# Reshaping an antibody interface against a mycobacterial haemophore domain

Target, a haemophore haem-binding domain-containing protein from Mycobacteroides abscessus: MQATNSALGIYFDKYPEANAVITDAYLQPESVGASNIRAYFAAHPQQDRELKDIMAPLDDKKRECRTV

Starting antibody Fv: VH: DVQLVESGGGLVQPGGSLRLSCTVSGISVNSYSTTWVRQAPGKGLEYIGYISTGGSTSYADSVKGRFTISKDTSKNTVYLQMNSLRAEDTAVYYCARGSIVARDSGLWGQGTLVTVSS VL: DIQMTQSPSTLSASVGDRVTITCQSSQNILFGIFLSWYQQKPGKAPKLLIYWASRLQSGVPSRFSGSGSGTEFTLTISSLQPDDFATYYCAGAASFSPVTFGQGTKLEIK

Predicted complex (target, then binder):
Amino acid sequence: MQATNSALGIYFDKYPEANAVITDAYLQPESVGASNIRAYFAAHPQQDRELKDIMAPLDDKKRECRTV
Amino acid sequence: DVQLVESGGGLVQPGGSLRLSCTVSGISVNSYSTTWVRQAPGKGLEYIGYISTGGSTSYADSVKGRFTISKDTSKNTVYLQMNSLRAEDTAVYYCARGSIVARDSGLWGQGTLVTVSS
Amino acid sequence: DIQMTQSPSTLSASVGDRVTITCQSSQNILFGIFLSWYQQKPGKAPKLLIYWASRLQSGVPSRFSGSGSGTEFTLTISSLQPDDFATYYCAGAASFSPVTFGQGTKLEIK
Repeated sequence: MQATNSALGIYFDKYPEANAVITDAYLQPESVGASNIRAYFAAHPQQDRELKDIMAPLDDKKRECRTV
Repeated sequence: DVQLVESGGGLVQPGGSLRLSCTVSGISVNSYSTTWVRQAPGKGLEYIGYISTGGSTSYADSVKGRFTISKDTSKNTVYLQMNSLRAEDTAVYYCARGSIVARDSGLWGQGTLVTVSS
Repeated sequence: DIQMTQSPSTLSASVGDRVTITCQSSQNILFGIFLSWYQQKPGKAPKLLIYWASRLQSGVPSRFSGSGSGTEFTLTISSLQPDDFATYYCAGAASFSPVTFGQGTKLEIK
């Protein structure tokens, strides 16, 4: 949780345009916002990969809790 | 450096219209989003809406359909058009750089008072 | 729209006290961190203190700190000073919804 929060801050410091686009998109209705996020990351695949890597520990944690 | 100044506030009757301006200096209105926030006398802060760098807008439910945010790049100004005004719209209206919840959300104007009264 | 609930609504404390203000969101905050804290004094525009839940804004004294993630967030003043007498607001965003402010916490100095 804290490590992910710190990594997100570093990511958004590194990519201020991604911060602006993601924030703007999430303030729109989902249909518009989701499309805008997808378009941005289609044009910036490394930024997409880096964000997914930061968020992956939360996904692994959730899967771990569900696996019995 | 970078400065935002609100203007256009005043007294208006219920049902009336008013346009507020947020004039930006030191930075282009196209480099950051702009948010409108209001505060009724003695009350808390209320998000009104915003306009993105690309011109997309978002509004709080309380003002949807009555308020419109736009910008004029040649004047480096963001507008809040307020229609069908009601007594509960009485507030100080602030413009702020950014989306309130992001890194660049620390710069606010001084506010302009709108009074809606018979 | 999300609900942002601050507690307490009013807080009285003495200079030197450690003060804690809590903000609770009805939905998960975007990325768990898209929450800001603002200070407002009468007749003035709000002043940004904390962004991304825990990042201190430039020029803000280090006695201010923020913590939390997801739905529960805390603003802490480690040693209250006379200049800290003000009203404090959290503001947060969830996915695909407008920004929402908490109702505010008025900090009164005894």

The site is mostly helical. Target L8, F12, I22, L51 and M55 form a hydrophobic patch that meets CDR-L1, with the acidic D13 nearby. Target T23 to Q28 extend the surface, with Y26 facing CDR-L3 and D24 and L27 facing CDR-H2.

Antibody residues are labelled VH or VL and numbered sequentially along each chain. Each design is built on the best one so far, the template, and compared with it. Every structure and outcome here is computed, and none has been measured.

## Design 1: VL L30I, F34W, A93M and S95T

VL L30 and VL S95 rest against target Y26. VL F34 packs on target F12 and T23, while VL A93 just grazes target L27.

Predicted binding is improved, and all four swaps enter the template. VL M93 reaches target T23, Y26 and L27. VL W34 keeps target F12, adds N19 and hydrogen-bonds to T23, while VL I30 and T95 stay on target Y26. Fuller packing and the indole's hydrogen-bond donor plausibly outweigh the loss of two hydrogen bonds from VH Y50, though no swap can be credited individually.

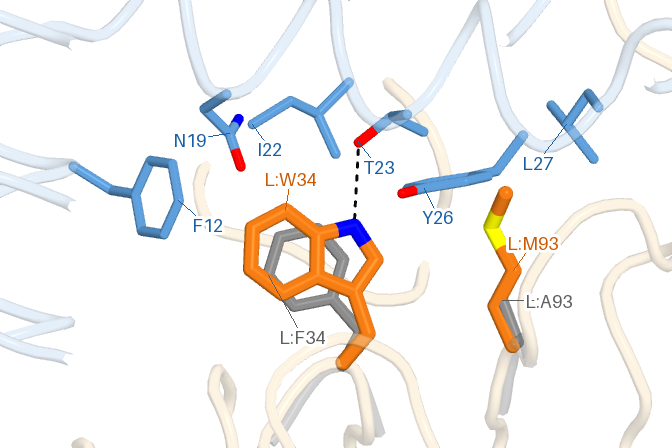
VL F34W and A93M beside target F12, N19, T23, Y26 and L27, with old side chains gray, new ones orange and target residues blue. Here and below, any dashes link polar atoms that lie close in one sampled model; the description keeps to bonds found in a majority of the models.

## Design 2: VL P98I

VL P98, in CDR-L3, only brushes target L27.

Predicted affinity falls sharply. VL I98 finds no lasting contact, and although some contacts appear elsewhere, VL M93 loses target T23 and VH S52 loses target D24. Proline restricts the backbone, so its likely job here is to shape the loop for its neighbours.

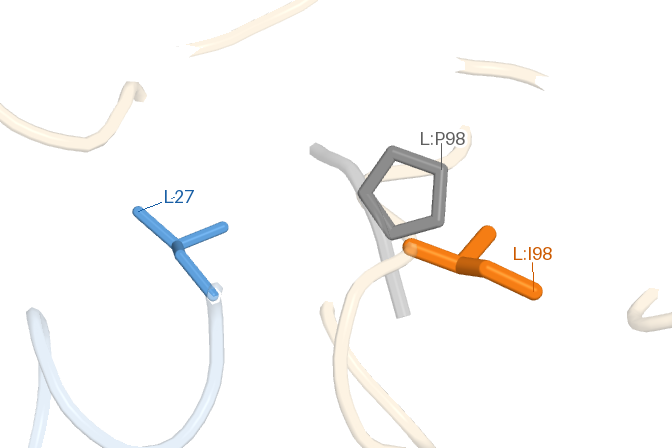
VL P98I near target L27.

## Design 3: VH S52V and VL F31K

VH S52 lies against target D24. VL F31 sits among target L8, F12, I22, L51 and M55.

The design comes out far behind in the prediction, with no reliable bound arrangement. Placing a charged lysine in a hydrophobic patch is the likelier cause, although valine also removes a hydroxyl beside an acidic residue.

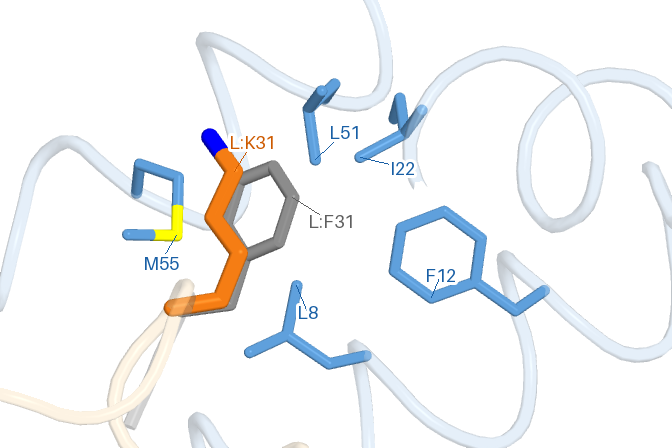
VL F31K overlaid on the template's pose, with target L8, F12, I22, L51 and M55.

## Design 4: VH S58M

VH S58 touches target L27 and hydrogen-bonds to its backbone.

Predicted binding is reduced. VH M58 still packs on that leucine, but the hydrogen bond is gone. A longer, greasier side chain apparently cannot make up for a well-placed hydroxyl.

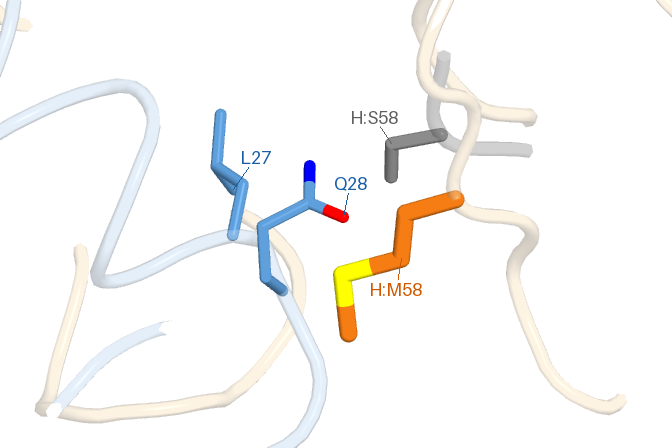
VH S58M beside target L27 and Q28.

## Design 5: VH Y50W, S56L, S99Y and A102K

VH Y50 packs on target D24 and L27. The other three make only glancing contact: VH S56 with target D24 and Q28, VH S99 with target T23, and VH A102 with target N19.

Predicted affinity drops steeply, despite new contacts. VH Y99 packs on target T23 and L27 and hydrogen-bonds to D24, and VH K102 hydrogen-bonds to target N19 and T23. VH W50 and L56 touch what their predecessors did. Meanwhile, VL W34 loses its hydrogen bond to target T23. Four larger side chains may crowd the interface, so added contacts need not mean a better fit.

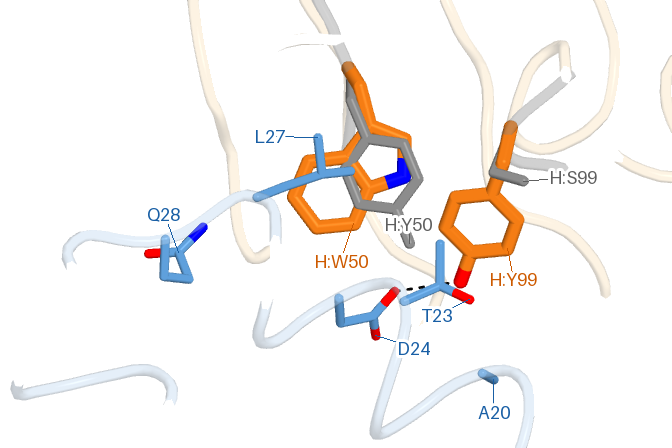
VH Y50W and S99Y with target A20, T23, D24, L27 and Q28.

## Design 6: VL F31L, W34F, T95S and V99P

VL F31 fills the hydrophobic patch, and VL W34 packs on target F12 and N19 while hydrogen-bonding to T23. VL T95 touches target Y26, and VL V99 skims target L27. The swaps at 34 and 95 restore the starting residues.

This combination comes out behind in the prediction. VL L31 keeps target F12 and M55 but no longer reaches L8, I22 or L51. VL F34 packs well but cannot form the hydrogen bond, and contacts at the other two positions are unchanged. An underfilled patch and a missing donor could both contribute.

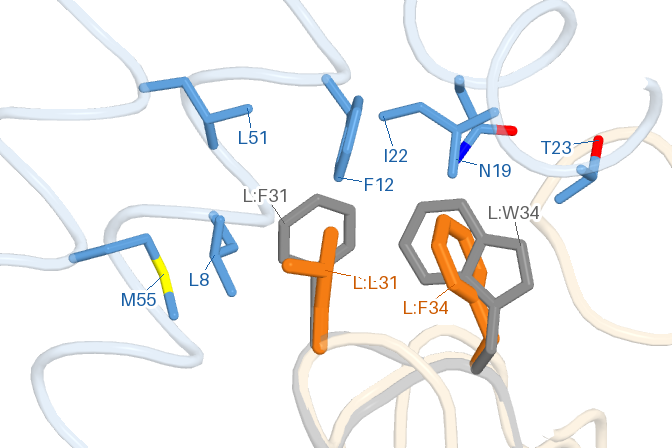
VL F31L and W34F with target L8, F12, N19, I22, T23, L51 and M55.

## Design 7: VL F31D and A94V

VL F31 contacts target L8, F12, I22, L51 and M55, whereas VL A94 lies at the fringe of target Y26.

Predicted binding is greatly reduced, and the complex cannot be modelled with confidence. Burying a carboxylate among nonpolar side chains is costly. Together with design 3, this suggests that the patch rejects either charge, though both designs carry a second swap.

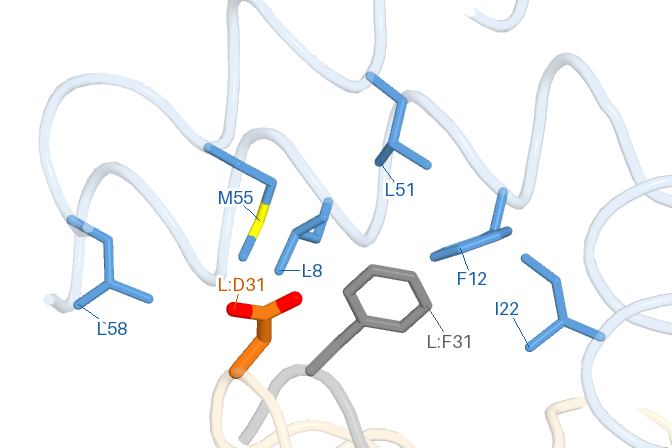
VL F31D overlaid on the template's pose, with target L8, F12, I22, L51, M55 and L58.

## Design 8: VL S97K

VL S97 meets target Y26 through a hydrogen bond between their backbones.

Predicted affinity rises, and VL K97 joins the template. The backbone bond survives, and the lysine side chain makes no new target contact. Elsewhere, VL W52 gains a hydrogen bond to target N19 and VL F96 loses target A34. The benefit may be indirect, since the contacts do not clearly explain it.

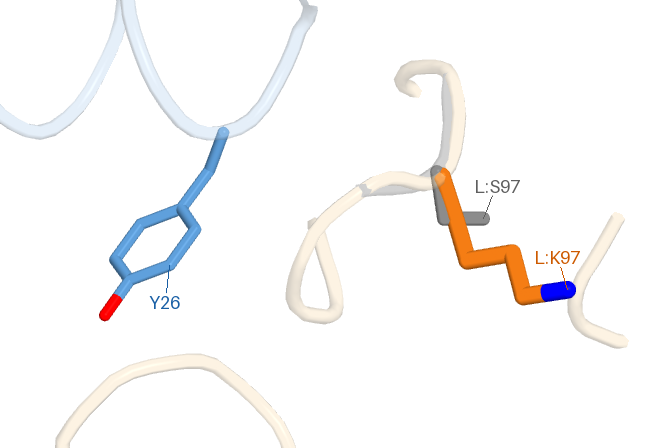
VL S97K beside target Y26.

## Design 9: VH S58A and R103P, VL I30V and W52E

VH S58 hydrogen-bonds to the backbone of target L27, and VH R103 forms a salt bridge with target D13. VL I30 rests on target Y26. VL W52 covers target G9, F12 and D13 and hydrogen-bonds to N19.

The prediction puts this design well behind the template. VH A58 loses the hydrogen bond, VH P103 loses the salt bridge, and VL E52 hardly reaches the surface the tryptophan covered. VL V30 keeps its contact. Removing a positive charge and adding a negative one near target D13 probably compounds the lost packing.

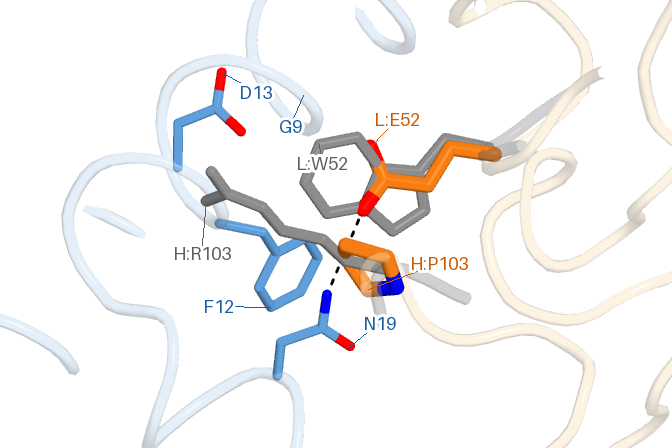
VL W52E and VH R103P with target G9, F12, D13 and N19.

## Design 10: VH V101F and VL V99I

VH V101 has no consistent contact with the target, and VL V99 only skims target L27.

The pair comes out ahead in the prediction, and both swaps pass into the template. Neither new residue touches the target more than the old one did. Instead, VH Y50 gains packing on target T23, VH S56 hydrogen-bonds to target D24, and VL I33 reaches target F12, while VL W52 gives up some contacts. The larger side chains may help by repositioning the loops.

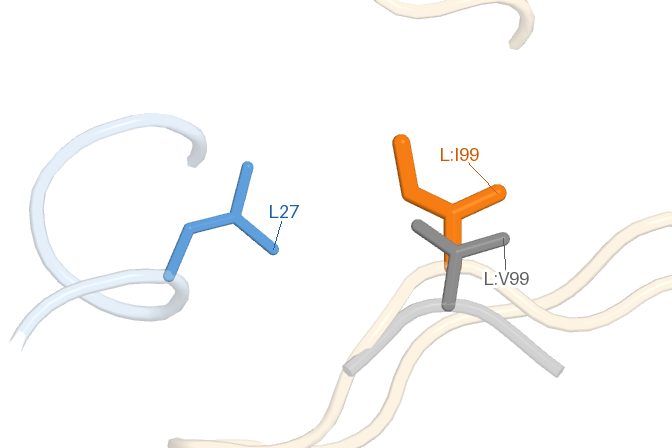
VL V99I near target L27.

## Design 11: VH S56D and T57E, VL F31S and R55K

VH S56 hydrogen-bonds to target D24, and the backbone of VH T57 to target Q28. VL F31 occupies the hydrophobic patch. VL R55 lies on target G9 and forms a salt bridge with D13.

Predicted affinity falls a long way, and no dependable pose emerges. Serine is too small and polar to fill the patch, and two new acidic residues near target D24 invite repulsion. Either could be responsible, as could the change from arginine to lysine.

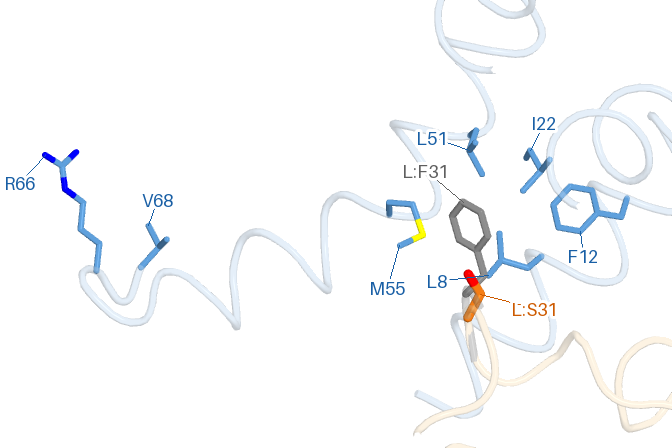
VL F31S with target L8, F12, I22, L51, M55, R66 and V68.

## Design 12: VH S99H, VL W34T, F96M and I99M

VH S99 touches target T23. VL W34 packs on target F12, N19 and I22 and hydrogen-bonds to T23. VL F96 lies across target Y26, P29, E30 and G33, with a backbone hydrogen bond to Y26. VL I99 grazes target L27.

Predicted binding is much reduced, and the antibody's placement becomes uncertain. Losing two broad aromatic surfaces at once is a plausible cause, but the four swaps cannot be separated.

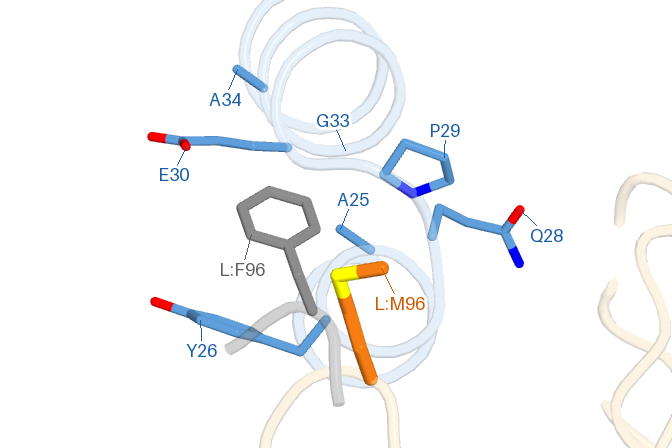
VL F96M with target A25, Y26, Q28, P29, E30, G33 and A34.

## Design 13: VH S56V and VL T95I

VH S56 hydrogen-bonds to target D24, and VL T95 packs on target Y26.

Predicted affinity falls. VL I95 keeps its contact, while VH V56 trades the hydrogen bond for packing on target Q28. VH Y50 picks up a bond to target D24, but VH S52 loses touch with that residue. The acidic side chain probably prefers a small polar neighbour, though the VL swap may share the blame.

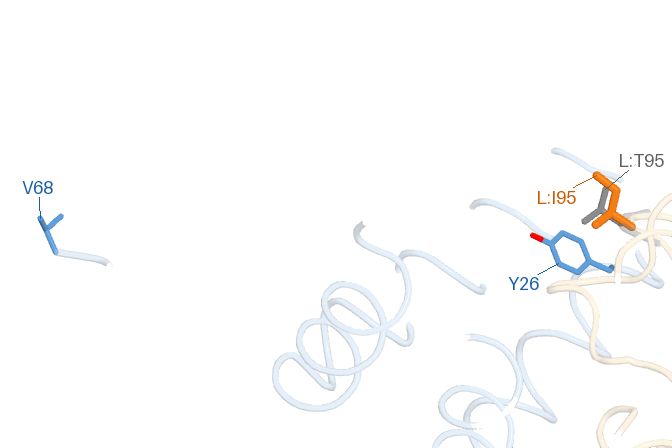
VL T95I with target Y26 and V68.

## Design 14: VH A102S

VH A102 sits at the edge of the interface, just within reach of target N19.

Predicted binding is essentially unchanged, and the template keeps alanine. VH S102 makes no lasting contact, so its hydroxyl seems to have no target partner.

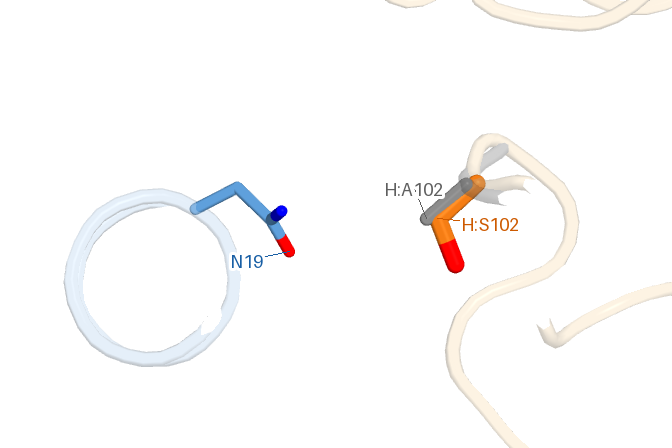
VH A102S near target N19.

## Design 15: VH R103V and VL I33K

In this template VH R103 only brushes target D13, while VL I33 packs on target N5, L8 and F12.

The design lands far behind in the prediction and yields no trustworthy pose. A lysine pressed against leucine and phenylalanine is the likely problem, although losing a positive charge near target D13 may also matter.

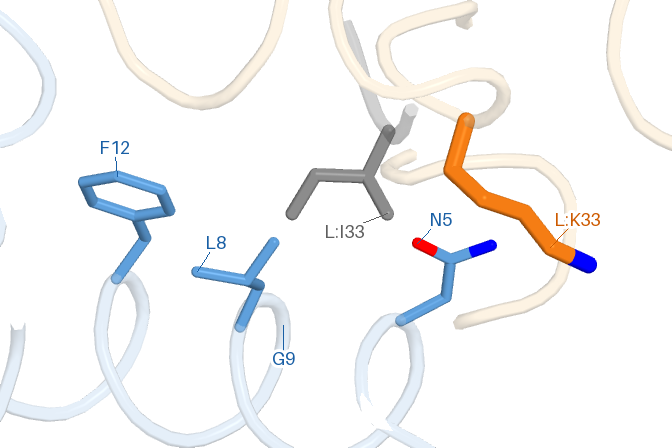
VL I33K with target N5, L8, G9 and F12.

## What the predictions favor at this site

The best design overall is design 10, which carries VH V101F and VL L30I, F34W, A93M, S95T, S97K and V99I. Its interface is modelled with confidence, and its predicted binding is greatly improved over the start.

Final sequences: VH: DVQLVESGGGLVQPGGSLRLSCTVSGISVNSYSTTWVRQAPGKGLEYIGYISTGGSTSYADSVKGRFTISKDTSKNTVYLQMNSLRAEDTAVYYCARGSIFARDSGLWGQGTLVTVSS VL: DIQMTQSPSTLSASVGDRVTITCQSSQNIIFGIWLSWYQQKPGKAPKLLIYWASRLQSGVPSRFSGSGSGTEFTLTISSLQPDDFATYYCAGMATFKPITFGQGTKLEIK

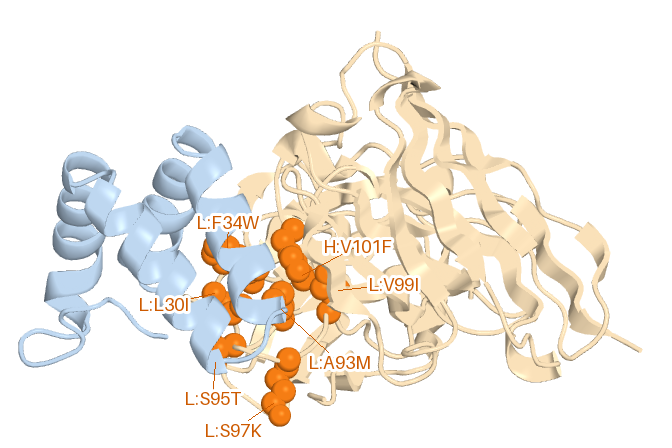
The whole final complex, with the target pale blue, the antibody pale orange and side chains that differ from the start as orange spheres.

The predictions favor a hydrophobic core in CDR-L1: phenylalanine at VL 31 for the patch of target L8, F12, I22, L51 and M55, isoleucine at VL 33 beside it, and tryptophan at VL 34 to combine packing with a hydrogen bond to target T23. Every design that alters VL F31 falls behind, though always alongside other swaps.

Around target Y26 and L27, they favor the reach of VL M93, the ring and backbone bond of VL F96, and proline at VL 98. Lysine at VL 97 helps in the model for reasons that remain unclear. The polar edges suit small hydroxyl side chains at VH 56 and VH 58, which bond to target D24 and the backbone of target L27. Near target D13, they favor keeping the aromatic VL W52 and the positively charged VL R55.

The modelled results argue against charged or small residues at the hydrophobic patch, acidic residues near target D13 or D24, replacing hydrogen-bonding serines with nonpolar side chains, and enlarging several VH residues at once.